Designing a minibinder against a bacterial DUF4440 domain-containing protein

The surface the binder covers is made mostly of β-strands, with a few adjoining loops. It mixes hydrophobic leucine, isoleucine and valine side chains with polar and charged ones, and the binder, a helical protein of 93 residues, lays its first two helices across it.

Target sequence: MKNKILFFLLFWLLLGNAFAQKAKTDTAGTAAILQVLNKQVQAWNQGDITSFMAGYWNSPDLVFVSGTTSTKGWQPTLERYQKTYSSRAKMGTLKFSNLQVSALAKDSAIVLGNWALTRANDHPHGEFTLKFRKFKNGWQIVRDQTTQY

Starting binder sequence: DDEDDDEEERAELKRAIYRVAIIILRATPNRKILEELADFIFAIGEAGLESLRKNREKLLRFVKDNEEYLERNMSPESRRALRSALRVLRSFS

All structures and effects described here come from computation, and none has been confirmed by experiment. Each variant is made from, and compared with, the best design so far, called the parent. Substitutions are always in the binder.

1. What follows from changing Arg10 to Val in helix 1 and Gly45 to Ile in the loop after helix 2? Result: The pair is predicted to weaken binding, and the starting design remains the parent. Ile45 rests against the target's Val65, which glycine only grazed, but the short Val10 gives up arginine's contact with target Thr68. Binder Lys14 and Arg26 also lose their hydrogen bonds to the target backbone. The added hydrophobic contact apparently cannot make up for these losses.

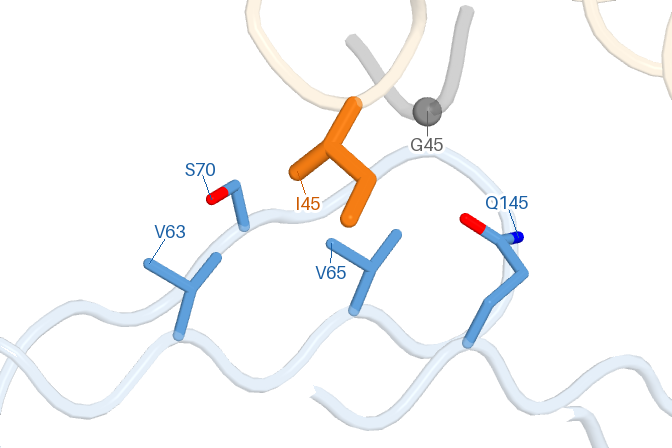
Gly45 to Ile near target Val63, Val65, Ser70 and Gln145, with the old side chain gray, the new one orange and target residues blue. Each close-up shows one of several predicted models, with close polar atoms joined by dashes; some don't hold up in repeat predictions, and the text doesn't count them.

2. How does helix 1 respond to Tyr18 to Asp together with Arg26 to Lys? Result: Predicted affinity falls sharply, and both are discarded. Tyr18 lay across the target's Glu127, Gln145 and Thr147 and hydrogen-bonded to Thr129, whereas Asp18 makes just a hydrogen bond to Gln145. Lys26 forms a salt bridge with target Glu127 but lacks arginine's bond to the Asn98 backbone, and the binder moves. A new salt bridge is evidently no guarantee of improvement.

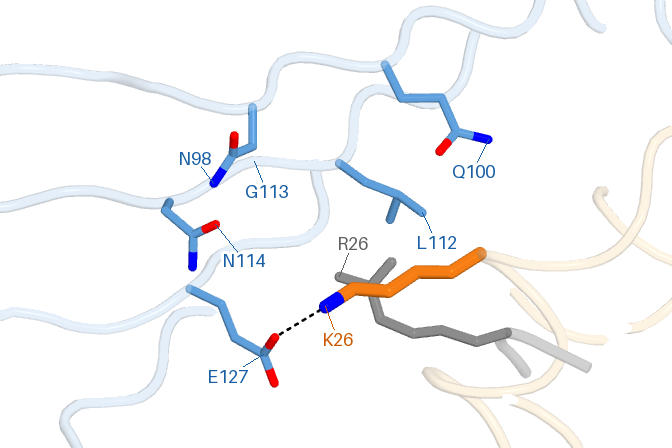
Arg26 to Lys, shown with target Asn98, Gln100, Leu112 and Glu127.

3. Suppose we change Arg10 to Tyr in helix 1, with Arg31 to Lys and Glu35 to Asp in helix 2? Result: This variant is expected to be a much weaker binder and is set aside. Tyr10 still meets the target's Thr68. The shorter Lys31 and Asp35, however, both lose touch with target Leu104, whose backbone accepted a hydrogen bond from Arg31. As the binder shifts, its Arg19 also parts from target Glu127. Lost reach in helix 2 may be the cause.

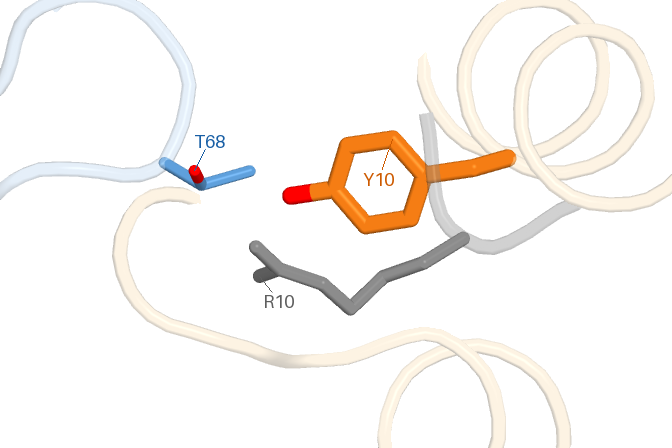
Arg10 to Tyr beside target Thr68.

4. What do Arg15 to Lys and Tyr18 to His, both in helix 1, do? Result: The predicted effect is positive, and this variant becomes the parent. His18 keeps tyrosine's hydrogen bond to the target's Thr129 and its contacts with Gln145 and Thr147. Lys15 brushes target Gln148, where arginine had no lasting partner. A compact polar ring may suit these polar strands, although the contacts show no obvious gain and either substitution could be responsible.

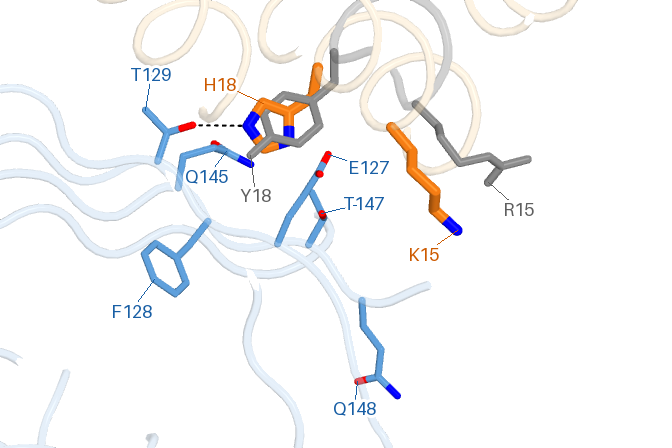
Tyr18 to His and Arg15 to Lys, with target Glu127, Thr129, Gln145, Thr147 and Gln148.

5. What happens with Leu25 to Met in helix 1 and Leu34 to Ile in helix 2? Result: Together they are predicted to strengthen binding, and both are carried forward. Met25 stays against the target's Leu112, and with a shift of the binder its backbone regains a hydrogen bond to Gln100 that was lost in variant 4. Ile34 keeps leucine's contact with target Ser102 and adds Ile110. Flexible methionine and branched isoleucine plausibly fit this hydrophobic patch more closely.

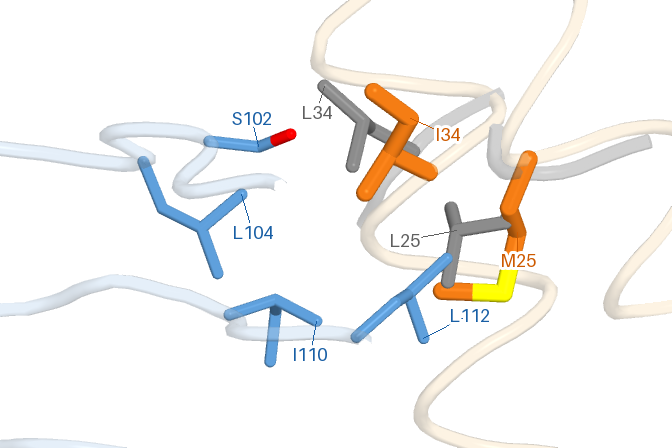
Leu25 to Met and Leu34 to Ile, facing target Ser102, Leu104, Ile110 and Leu112.

6. Where does Arg19 to Asn in helix 1 lead, combined with Glu35 to Tyr and Phe42 to Tyr in helix 2? Result: The predicted effect is strongly negative, so the parent stands. Neutral, short Asn19 loses the salt bridge to the target's Glu127, while Tyr35 meets Leu104 as glutamate did. Phe42 nestled among target Ile110, Thr129, Leu130, Lys131, Arg143 and Gln145. Tyr42 keeps much of this and hydrogen-bonds to the Lys131 backbone, yet its hydroxyl may be awkward to bury. The cost could equally lie at position 19.

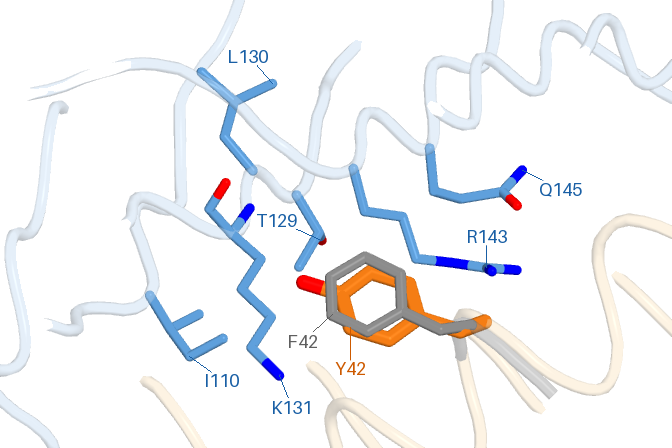
Phe42 to Tyr among target Ile110, Thr129, Leu130, Lys131, Arg143 and Gln145.

7. And if Arg19 goes to Gln and Phe42 to Ser? Result: Predicted affinity drops steeply, and neither is kept. Gln19 only skims the target's Glu127. Ser42 hydrogen-bonds to target Arg143 but leaves the rest of the phenylalanine site empty. A small polar group probably cannot replace the surface a ring buries, though the salt bridge at position 19 disappears at the same time.

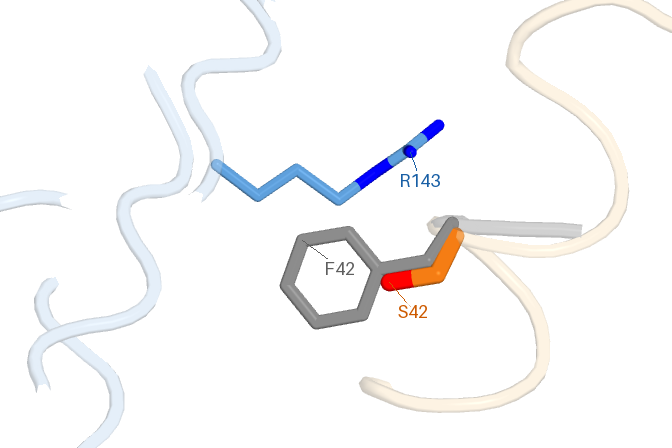
Phe42 to Ser beside target Arg143, with the old binder overlaid on the new pose.

8. What comes of Met25 to Phe in helix 1 with Ala38 to Asp in helix 2? Result: A far weaker binder is expected, and the parent is unchanged. Phe25 spreads over the target's Ser102, Ile110 and Leu112, but the backbone bond to Gln100 goes. Asp38 exchanges alanine's contact with target Ile110 for a salt bridge to Lys131, and binder Arg10 leaves target Thr68. Extra bulk, or a charge beside a hydrophobic patch, may unsettle the helices.

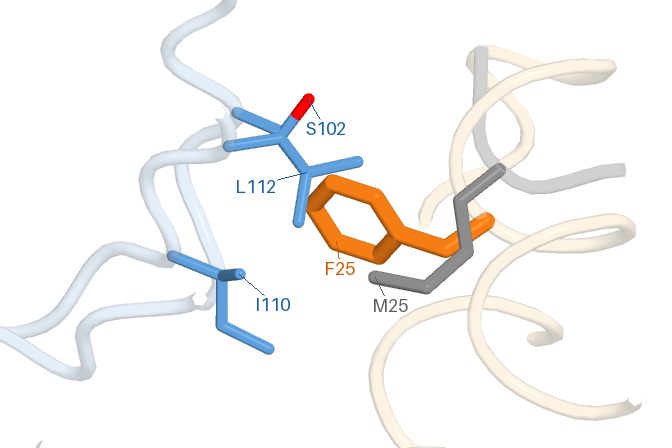
Met25 to Phe against target Ser102, Ile110 and Leu112.

9. What is the effect of Arg10 to Phe in helix 1 plus Glu35 to Gln in helix 2? Result: Predicted affinity is essentially unchanged, and the parent is retained. Phe10 lies against the target's Thr68 without arginine's hydrogen bond, and Gln35 still reaches Leu104. Neither charge seems essential when both contacts survive.

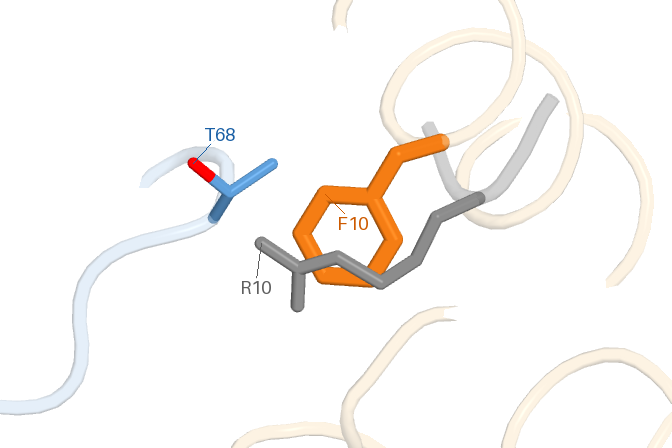
Arg10 to Phe next to target Thr68.

10. How does the design fare with Arg26 to His in helix 1 and Arg31 to Tyr in helix 2? Result: The pair is predicted to weaken binding greatly and is dropped. In the parent, these arginines hydrogen-bond to the target backbone at Asn98 and Leu104 respectively. The variant cannot be placed reliably on the target, so its contacts are unknown. Stiffer rings may be poor substitutes for a long, flexible donor at one or both positions.

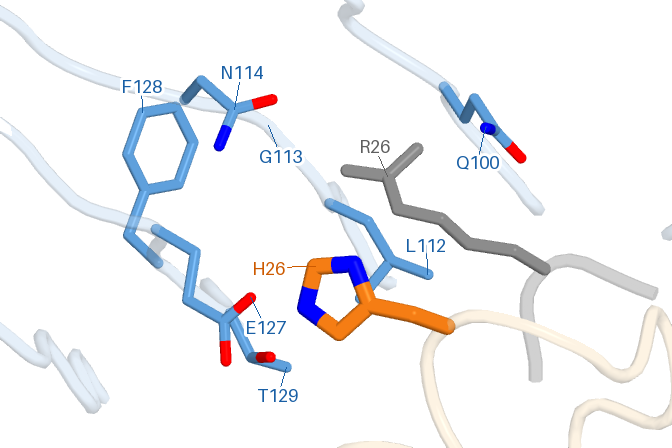
Arg26 to His, drawn with target Gln100, Leu112, Asn114 and Glu127.

11. What about Arg10 to His along with Glu35 to Asp? Result: Predicted affinity falls a long way, leaving the parent in place. His10 loses the target's Thr68, and Asp35 leaves Leu104, only glancing off Lys131. The binder slides, and its Glu46 separates from target Ser70. Asp35 also appeared in variant 3, which suggests that length matters there, but it is never tested alone.

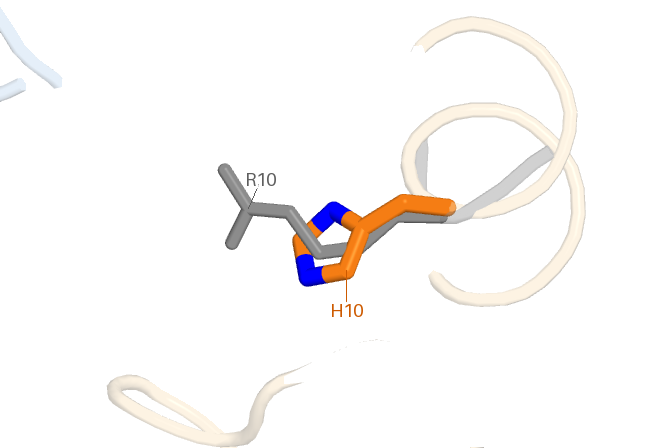
Arg10 to His, with the old binder overlaid on the new pose and no target residue near enough to draw.

12. What if His18 and Arg26, both in helix 1, each go to Gln? Result: The predicted effect is negative, and the variant is not pursued. The binder adopts a different orientation. Gln18 trades histidine's contact with the target's Gln145 for faint ones with Leu112 and Thr129. Gln26 moves from target Asn98 and Leu112 to Ser102 and the Ala103 backbone. The original pair may help fix where helix 1 lies.

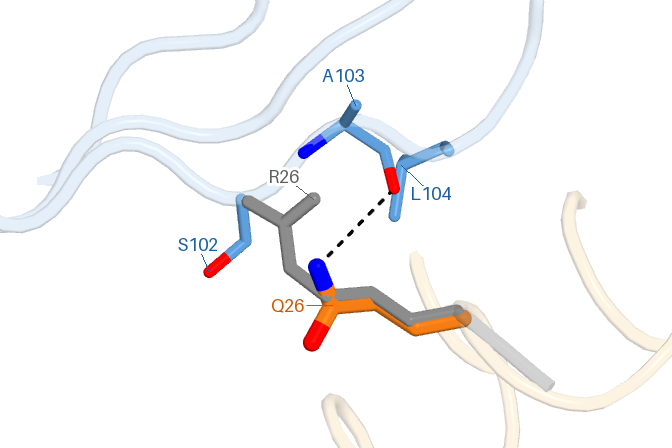
Arg26 to Gln near target Ser102, Ala103 and Leu104, with the old binder overlaid on the new pose.

13. Around the end of helix 2, what do Ile41 to Leu, Phe42 to Leu and the loop substitution Glu46 to Met bring? Result: They are predicted to weaken binding severely, and none is kept. Leu41 has only a tenuous hold on the target's Thr129 and Gln145, where isoleucine sat closely. Leu42 retains just Lys131 and Arg143 from the phenylalanine site, and Met46 touches target Ser70 without glutamate's hydrogen bond. Shape appears to matter here as well as hydrophobicity.

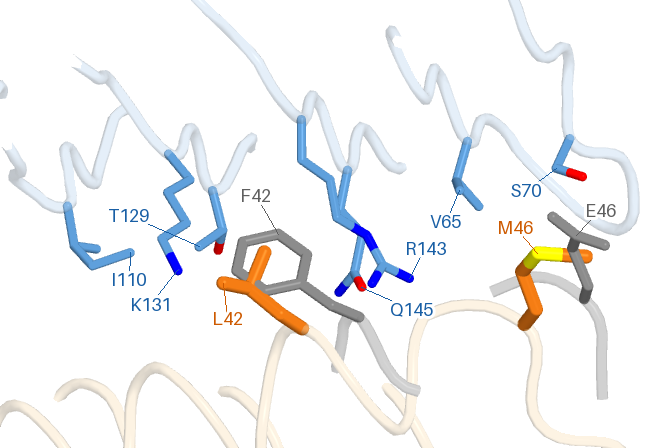
Phe42 to Leu and Glu46 to Met, with target Ser70, Ile110, Thr129, Lys131, Arg143 and Gln145.

14. What follows from Lys14 to Met and Arg19 to His in helix 1, with Ile44 to Phe in helix 2? Result: This variant is expected to be a stronger binder and becomes the parent. Met14 gives up lysine's hydrogen bonds to the target's Gly67 and Gln145 and lies along the loop at Gly67 and Thr68. His19 replaces the salt bridge to target Glu127 with a hydrogen bond and close contact, and Phe44 grazes Gln145, which isoleucine did not reach. The binder resettles, bringing its Lys15 to target Tyr149 and its His18 to Glu127 and Phe128. A closer fit of helix 1 may explain the gain, which belongs to the three together.

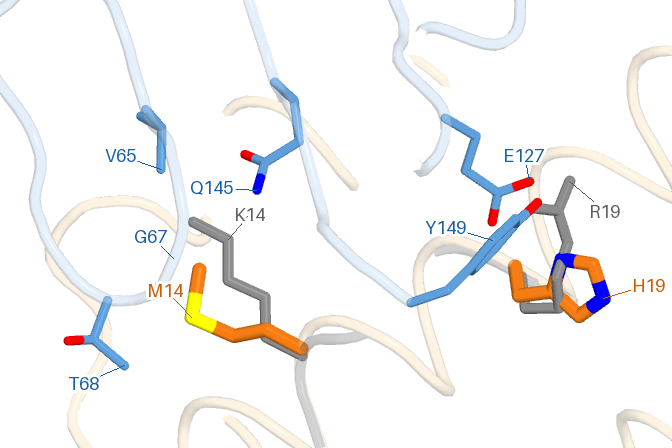
Lys14 to Met and Arg19 to His near target Gly67, Thr68 and Glu127, with the old binder overlaid on the new pose.

15. What does Ile22 to Val in helix 1 do alongside Ile41 to Val in helix 2? Result: Predicted affinity falls, and the parent stays. Each valine keeps its isoleucine's target partner, Glu127 for position 22 and Gln145 for position 41, while the binder moves somewhat. These contacts do not account for the decline.

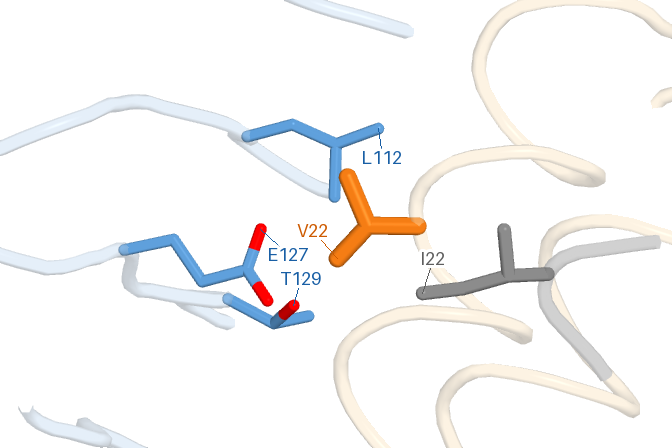
Ile22 to Val near target Leu112, Glu127 and Thr129, with the old binder overlaid on the new pose.

16. And with Ile22 to Val and Ile41 to Val joined by Asp6 to Ala, near the start of helix 1? Result: The predicted effect is about neutral, so nothing is carried forward. The valines keep their partners, and Val22 also reaches the target's Leu112. Neither residue at position 6 engages the target, so the difference from variant 15 has no direct explanation, and the cost of the valines is uncertain.

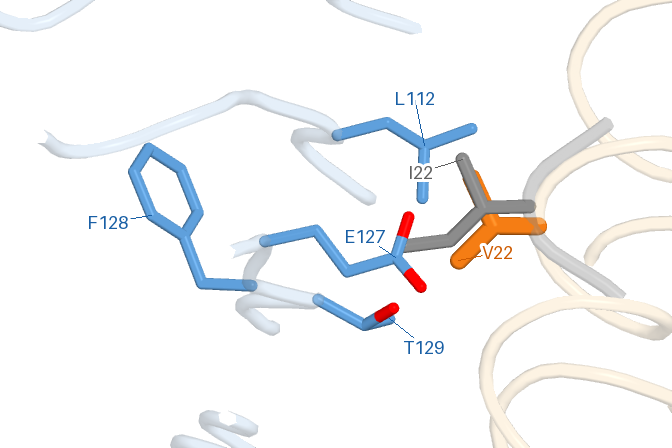
Ile22 to Val, shown with target Leu112, Glu127, Phe128 and Thr129.

17. What happens when Ile22 to Val is combined with Arg31 to Ala in helix 2 and Ser84 to Glu in helix 4? Result: Predicted affinity holds about level, and the parent is kept. Val22 still meets the target's Glu127, and position 84 remains away from the interface. As the binder shifts, Ala31 contacts target Ala23 in place of arginine's partner, Leu104. Arg31 therefore looks dispensable in this setting, which cautions against blaming its loss alone for variants 3 and 10.

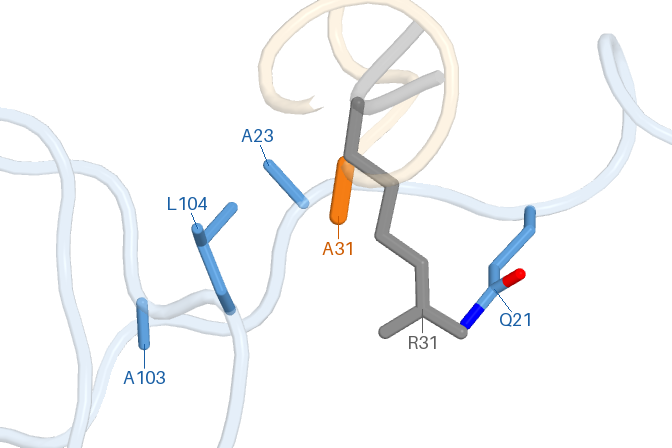
Arg31 to Ala among target Gln21, Ala23, Ala103 and Leu104.

The best design overall is variant 14, which has a confidently modelled interface and is predicted to bind far more strongly than the start. It carries Lys14 to Met, Arg15 to Lys, Tyr18 to His, Arg19 to His, Leu25 to Met, Leu34 to Ile and Ile44 to Phe.

Final binder sequence: DDEDDDEEERAELMKAIHHVAIIIMRATPNRKIIEELADFIFAFGEAGLESLRKNREKLLRFVKDNEEYLERNMSPESRRALRSALRVLRSFS

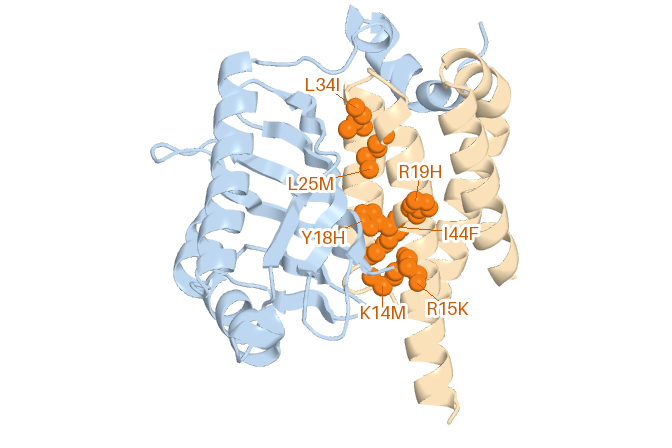
The whole final complex, with the target pale blue, the binder pale orange and side chains that differ from the start as orange spheres.

What, then, does this target want? Allowing for the fact that substitutions always came in groups, the predictions favor a helix 2 that sets Phe42 between the target's Ile110, Lys131 and Arg143, with Ile41 against Gln145. They favor modest hydrophobic side chains, Met25, Ile34 and Ala38, over target Leu112 and Ile110. Along helix 1 they favor polar rings, His18 and His19, facing target Glu127 and Thr129, Met14 along the Gly67 loop, and a long Arg26 reaching the Asn98 backbone. Binder positions 10 and 35 appear to need reach to target Thr68 and Leu104 more than they need charge.

The predictions disfavor the variants that replace Phe42 or Arg26, put aspartate at binder position 18, 35 or 38, or enlarge position 25 to a ring. On this surface, extra salt bridges and hydrogen bonds do not appear to repay a loss of close fit.